# A nanobody against a bacterial DUF3126 protein

The target is a bacterial DUF3126 domain-containing protein, or possibly one domain of it.

Target sequence: MSQAQAKLKMTGEESSKIQKFLEKTLKTPGLALRARPQAADSVEVLVNGEYVGLIHKDLDEGETSYIFTMTILDIDLDE

Starting nanobody: QVQLVESGGGLVQPGRSLRLSCAASGYSIRYLAMAWYRQAPGKQRELVASIFQDGITNYADSVKGRFTISRDNGKNTVYLQMNSLKPEDTAVYYCNVQGGRYWGQGTQVTVSS

Modelled complex:
Amino acid sequence: MSQAQAKLKMTGEESSKIQKFLEKTLKTPGLALRARPQAADSVEVLVNGEYVGLIHKDLDEGETSYIFTMTILDIDLDE
Amino acid sequence: QVQLVESGGGLVQPGRSLRLSCAASGYSIRYLAMAWYRQAPGKQRELVASIFQDGITNYADSVKGRFTISRDNGKNTVYLQMNSLKPEDTAVYYCNVQGGRYWGQGTQVTVSS
Repeated sequence: MSQAQAKLKMTGEESSKIQKFLEKTLKTPGLALRARPQAADSVEVLVNGEYVGLIHKDLDEGETSYIFTMTILDIDLDE
Repeated sequence: QVQLVESGGGLVQPGRSLRLSCAASGYSIRYLAMAWYRQAPGKQRELVASIFQDGITNYADSVKGRFTISRDNGKNTVYLQMNSLKPEDTAVYYCNVQGGRYWGQGTQVTVSS
């Protein structure tokens, strides 16, 4: 595992802090994060048990960030 | 319009292979997590395999090493290669956008002598 890959591994403590931030920021108490066994630099985001997206840990020039990606389809906007 | 159309099912003998296809229309699957589920008569629908938009895959224990999920974003299609088929793989196989929102109509796979 390269030095960069080791720094990209998302710890349980990181996940807990991210979850608290998202629950507070999005006011979504049913939000949870689920580890991915084959991709330690990422977690699944669930809302009330349903998959909504991914968070990837990013390391750019010594700066760490976490990118939440959720895909919304045009048809998802129809009621 | 979001549509998922499964194909490639059929009747095969144990030990043989089948390749299922799931063609999506009305949107690109490039940024979606996709999955195959199956349901045998009298049983709950179960996850078989999933493939995330970043290429990571996950498999049910009962199919690991025998089934392979893949995607071809250029053809807007997800595949399930099913090798070493067993009678217990008999089910209707469904393609799904993860999150449970959009389902195909299913394709029957029957593994029998």

Numbering is sequential along each chain, not by an antibody scheme. The binder's CDR1 lies against target Tyr51, Thr71 and Leu73. CDR2 covers the strand residues Glu44, Tyr51, Leu54 and His56 of the target and reaches its loop at Arg36. CDR3 meets target Leu73 and the helix bearing Ile75 and Asp76, while framework Val2 also touches Ile75.

All structures and binding effects here are computed, not measured, and may be mistaken. Each trial makes substitutions in the running best, initially the starting nanobody, and is compared with it.

Trial 1. Ala33→Ser alters a CDR1 contact with target Tyr51, and Asp54→Glu lengthens a CDR2 residue that forms a salt bridge with target Arg36 and a hydrogen bond with target His56. With these substitutions, the binder is predicted to hold the target less firmly. No reliable pose emerges. The longer acid may fit its partners poorly, or the hydroxyl may disturb the packing.

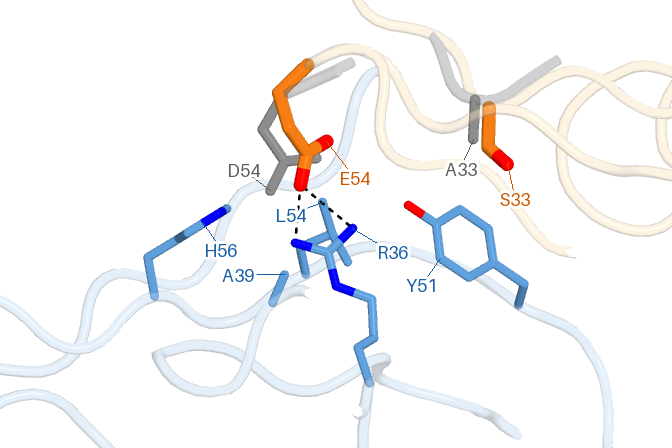
Asp54→Glu and Ala33→Ser near target Arg36, Tyr51 and His56, with old side chains gray, new ones orange and target residues blue. These views use one predicted model apiece and draw its polar contacts as dashes; the text counts only contacts that most of the models share.

Trial 2. Asp54→Ile removes the acid facing target Arg36 and His56, and Gln98→Ile replaces a CDR3 residue that grazes target Tyr51. Predicted affinity falls steeply, and the placement is uncertain. Isoleucine can form neither of the aspartate's polar bonds, a plausible cause, though position 98 may contribute.

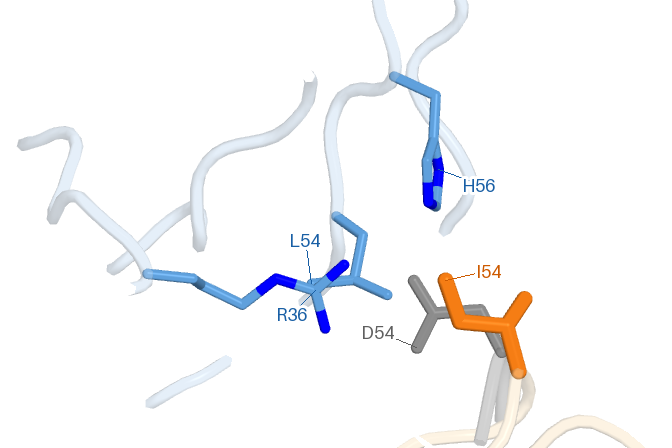
Asp54→Ile, overlaid on the earlier pose, with target Arg36, Leu54 and His56.

Trial 3. Tyr27→Phe trims a CDR1 residue lying on target Leu73, Asp54→Gly deletes the partner of target Arg36, and Gly99→Asp adds charge where CDR3 skims target Glu50 and Tyr51. Introducing them is expected to lower binding greatly. The model finds no convincing arrangement. Loss of the salt bridge and repulsion from Glu50 are both possible reasons.

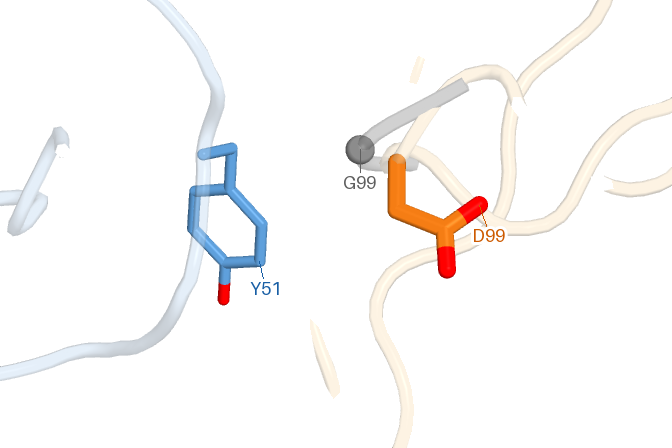
Gly99→Asp, overlaid on the earlier pose, beside target Tyr51.

Trial 4. Tyr27→Trp enlarges the ring on target Leu73, and Arg101→Glu reverses the CDR3 charge paired with target Asp76. Modelled affinity is severely compromised, with no dependable pose. An acid would probably repel Asp76, and tryptophan may be too bulky.

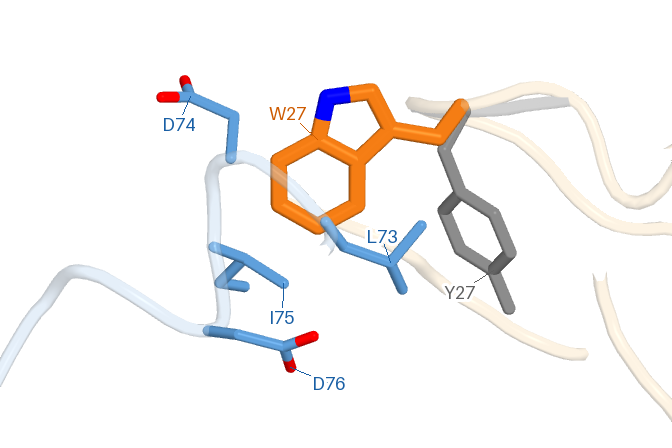
Tyr27→Trp, overlaid on the earlier pose, with target Leu73, Ile75 and Asp76.

Trial 5. Thr57→Pro changes a CDR2 residue in marginal contact with target Gln38, and Gly99→Val one equally marginal at target Glu50 and Tyr51. For predicted binding, the pair is harmful. The pose is unresolved, and such faint contacts explain little, although both substitutions restrict the backbone and could distort their loops.

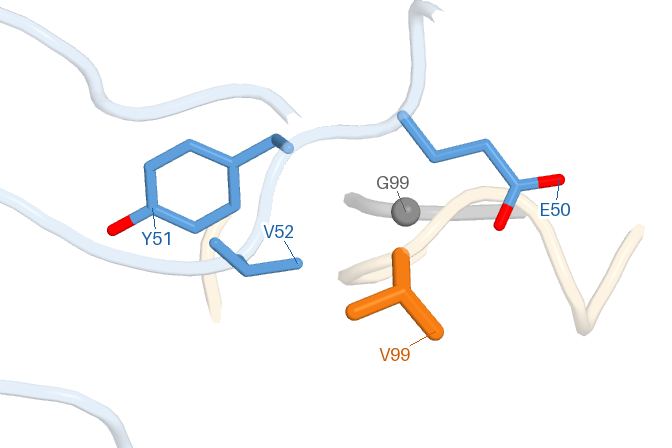
Gly99→Val beside target Glu50, Tyr51 and Val52.

Trial 6. Three aromatic residues are replaced: Tyr27→Val at target Leu73; Phe52→Gln against target Glu44, Tyr51 and Leu54; and Tyr102→Pro, where the tyrosine rests on target Leu73, Ile75 and Asp76 and hydrogen-bonds to the last. With these, the modelled binder holds the target far less firmly and has no clear orientation. Losing so much ring surface probably weakens packing on both sides of the site.

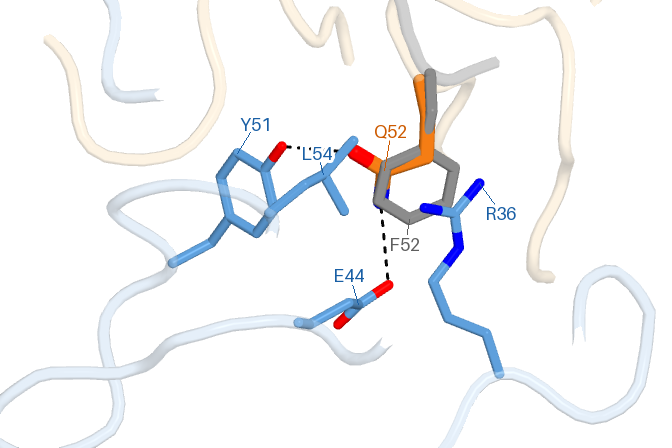
Phe52→Gln among target Arg36, Glu44, Tyr51 and Leu54.

Trial 7. Leu32→Lys puts a charge in place of a CDR1 contact with target Thr71 and Leu73, and Tyr102→Arg does likewise at target Leu73, Ile75 and Asp76. Computed affinity drops sharply. No trustworthy complex results. Asp76 might attract a cation, but the largely nonpolar surface beside it seems to suit the original residues better.

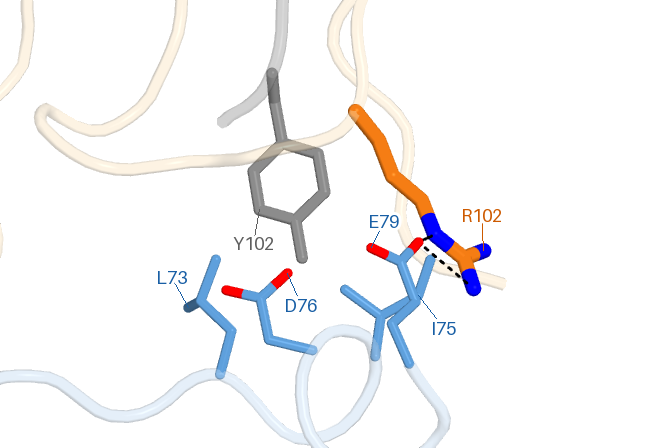
Tyr102→Arg near target Leu73, Ile75, Asp76 and Glu79.

Trial 8. Tyr31→Glu changes a CDR1 residue whose backbone hydrogen-bonds to target Thr71, Phe52→Tyr adds a hydroxyl to the ring against target Glu44, Tyr51 and Leu54, and Gly99→Ser adds a side chain near target Glu50. Introducing these is predicted to lower binding. Without a credible pose, the cause stays open, since a backbone bond and ring packing could in principle both survive.

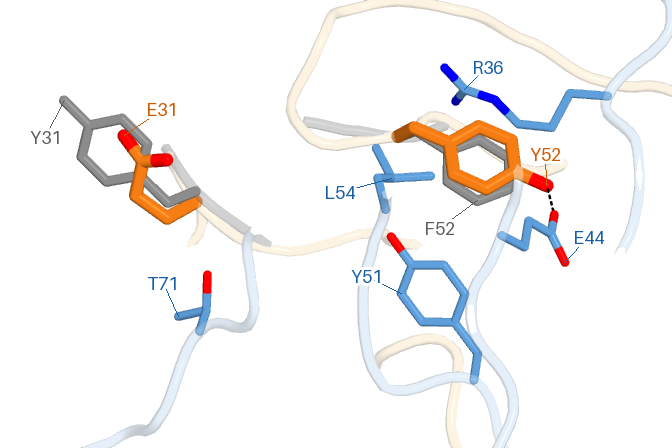
Phe52→Tyr and Tyr31→Glu with target Glu44, Tyr51, Leu54 and Thr71.

Trial 9. Leu32→His alters the contact with target Thr71 and Leu73, Thr57→Ser trims the residue near target Gln38, and Tyr102→Lys removes the ring at target Leu73, Ile75 and Asp76. Expected affinity is badly compromised, and the binder cannot be placed with confidence. As in trial 7, more polar side chains may cover Leu73 poorly.

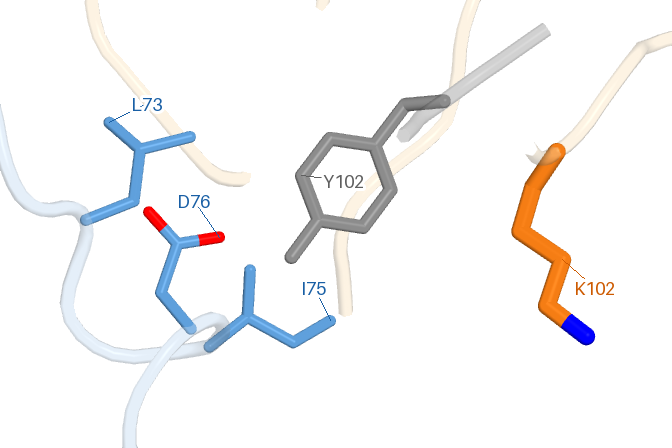
Tyr102→Lys, overlaid on the earlier pose, with target Leu73, Ile75 and Asp76.

Trial 10. Thr57→Ser, at the fringe near target Gln38, is paired with Tyr102→Arg at target Leu73, Ile75 and Asp76. For modelled binding, this is very harmful, again leaving the pose in doubt. Leu32 is intact and the serine is a small change, so suspicion falls on Tyr102, though it is never substituted alone.

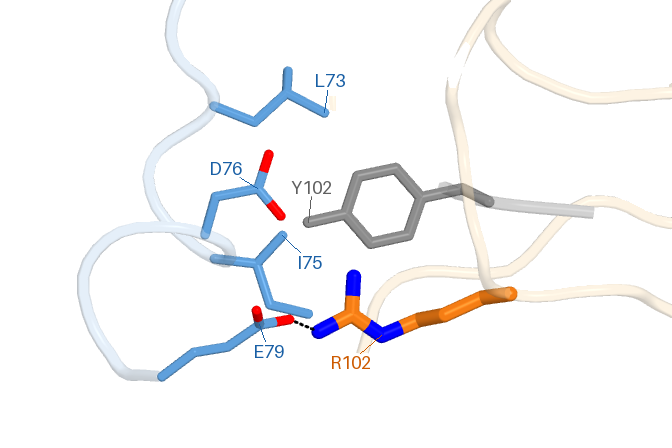
Tyr102→Arg with target Leu73, Ile75 and Asp76.

Trial 11. In CDR2, Gln53→Glu charges a residue that hydrogen-bonds to target Tyr51 and lies on target Leu54, and Asn58→Lys replaces one with no lasting contact. With the pair, the binder is predicted to hold the target more firmly. Glu53 retains both contacts, Lys58 forms a salt bridge with target Glu44, and binder Asp54 now touches target Leu54. The new ion pair may outweigh the nearness of Lys58 to the like-charged target Arg34. Both substitutions enter the running best.

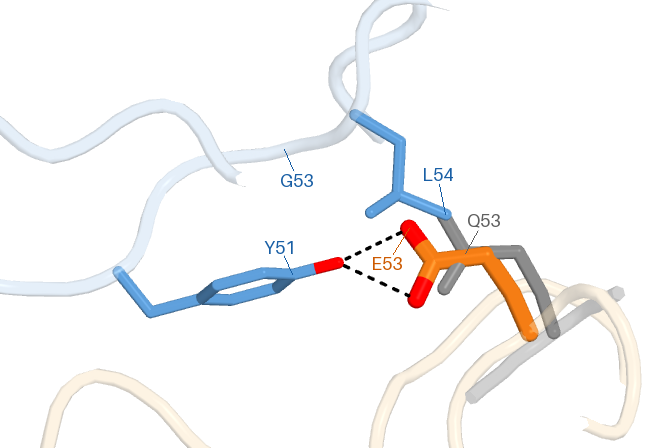
Gln53→Glu beside target Tyr51, Gly53 and Leu54.

Trial 12. Asp54→Asn neutralizes the partner of target Arg36 and His56, Gly100→Asp adds an acid where CDR3 brushes target Glu50, and Tyr102→His changes a ring now touching target Ile75 and bonded to Asp76. Predicted affinity falls a long way, and no pose is well supported. Asparagine keeps the shape of aspartate but cannot form its salt bridge; any of the three could be responsible.

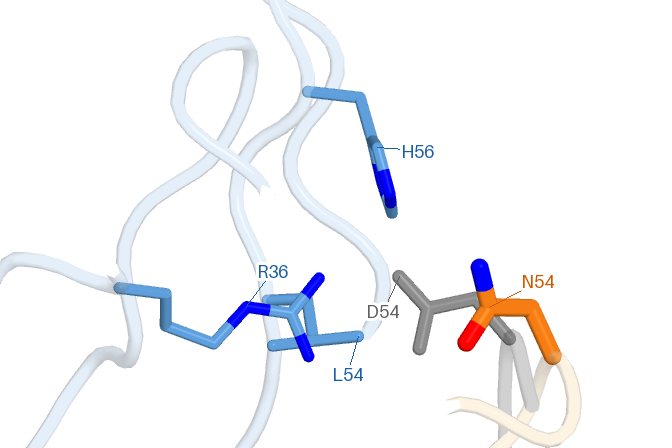
Asp54→Asn, overlaid on the earlier pose, with target Arg36, Leu54 and His56.

Trial 13. Ile56→Tyr enlarges a CDR2 residue lying on target Arg36 and Ala39. In CDR3, Val97→Arg replaces a residue without a stable contact, and Gly100→Lys one that brushes target Glu50. Introducing all three is expected to raise binding. Tyr56 extends its packing to target Gln38, Arg97 lies on target Leu73, and both Arg97 and Lys100 form salt bridges with target Asp76. Binder Tyr102 loses its contacts with Ile75 and Asp76, so the long cations appear to take over at the helix. All three are carried forward.

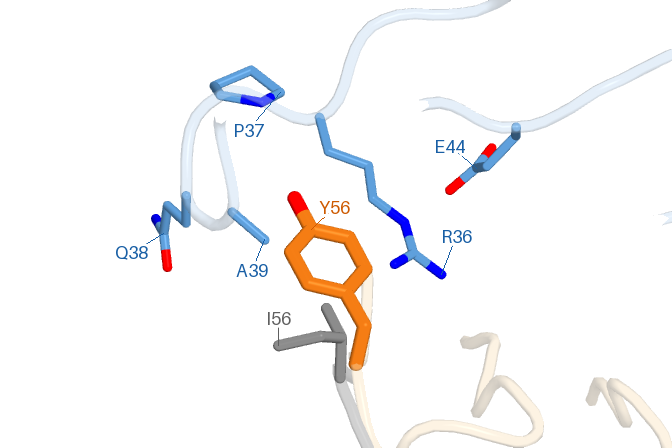
Ile56→Tyr against target Arg36, Pro37, Gln38 and Ala39.

Trial 14. Tyr31→Ile changes a residue that packs and makes a backbone hydrogen bond at target Thr71, and Leu32→Val shortens its neighbor on target Thr71 and Leu73. Computed affinity is improved. Ile31 keeps those contacts and adds Leu73, while Val32 retains both partners, although binder Val2 leaves target Ile75. Compact, branched side chains may fit this loop more closely. The running best acquires both.

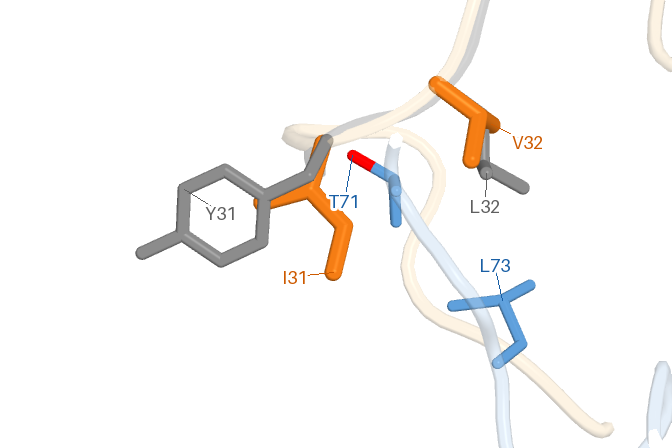
Tyr31→Ile and Leu32→Val against target Thr71 and Leu73.

Trial 15. Arg97→Ile and Lys100→Tyr replace the two residues paired with target Asp76, the first also lying on target Leu73. For predicted binding, the exchange is detrimental. Both salt bridges vanish, and Ile97 scarcely reaches Leu73. Tyr100 and binder Val2 settle on target Ile75 as binder Tyr27 leaves it, but this packing apparently cannot replace the charge pairing.

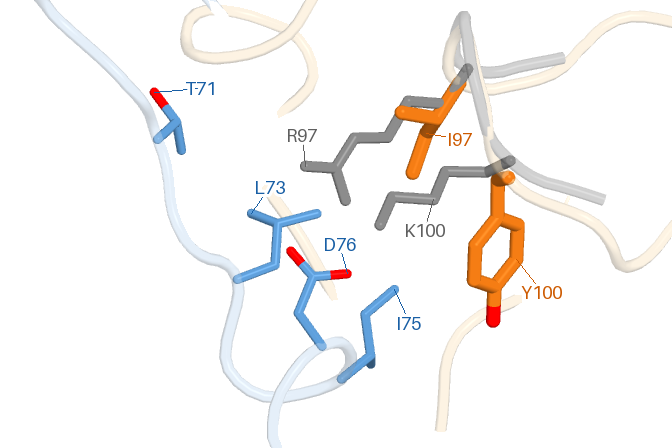
Lys100→Tyr and Arg97→Ile near target Leu73, Ile75 and Asp76.

Trial 16. Tyr27→Leu removes a ring now spanning target Leu73 and Ile75, and Ala33→Arg enlarges the residue on target Tyr51. With these, the modelled binder holds the target less firmly. Leu27 makes no persistent contact, Arg33 still touches Tyr51, and binder Lys100 loses its salt bridge to target Asp76, although Val2 regains Ile75. Leucine probably lacks the reach of tyrosine, and the arginine may also shift the fit.

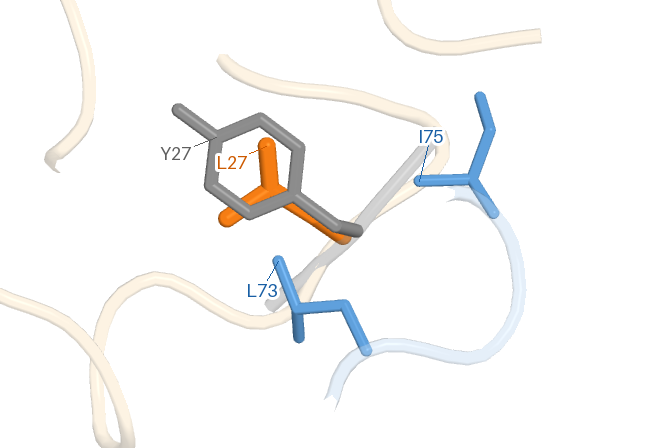
Tyr27→Leu near target Leu73 and Ile75.

Trial 17. Ile31→Tyr, Arg97→Val and Lys100→Gly restore starting residues at positions that now engage target Thr71, Leu73 and Asp76. Predicted affinity declines. Tyr31 holds Thr71 but misses Leu73, and Val97 and Gly100 make no lasting contact. Binder Arg101 pairs with Asp76 again and Val2 returns to target Ile75, seemingly too little to compensate.

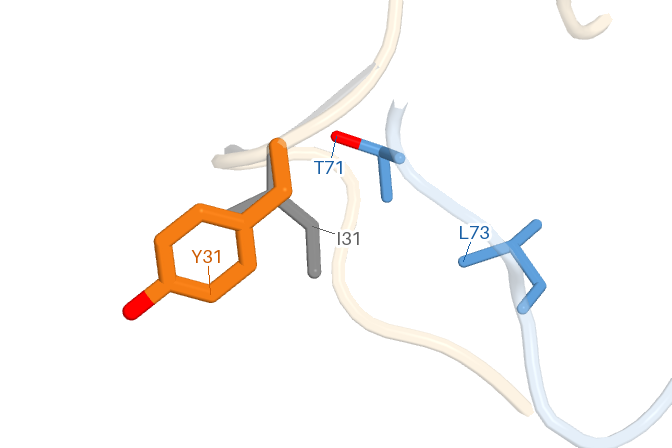
Ile31→Tyr beside target Thr71 and Leu73.

The best design overall comes from trial 14 and carries Tyr31→Ile, Leu32→Val, Gln53→Glu, Ile56→Tyr, Asn58→Lys, Val97→Arg and Gly100→Lys. It is predicted to bind far better than the start, with moderate confidence in the modelled interface.

Final sequence: QVQLVESGGGLVQPGRSLRLSCAASGYSIRIVAMAWYRQAPGKQRELVASIFEDGYTKYADSVKGRFTISRDNGKNTVYLQMNSLKPEDTAVYYCNRQGKRYWGQGTQVTVSS

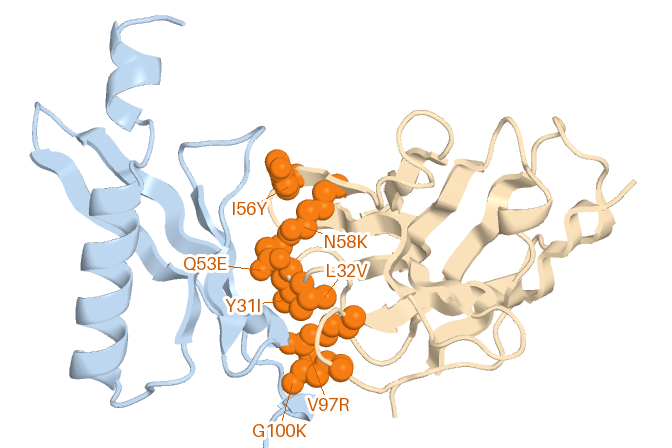
The final complex, with the target pale blue, the binder pale orange and side chains that differ from the start as orange spheres.

Because substitutions always came in groups, individual preferences remain inferences. On the target's Thr71 to Ile75 surface, the predictions favor nonpolar cover: tyrosine at binder position 27 and branched residues at 31 and 32. For target Asp76 they favor long cations at 97 and 100. Around target Tyr51, the preferred binder has alanine at 33, phenylalanine at 52 and a hydrogen-bonding glutamate at 53. It offers Asp54 to target Arg36 and His56, Tyr56 to the adjoining loop, and Lys58 to target Glu44.

The predictions argue against polar residues at 32, added acids in CDR3, and replacing Asp54 or Gly99. Every variant lacking Tyr102 also fares much worse in the models, although all were tried before that residue lost its contacts with the target.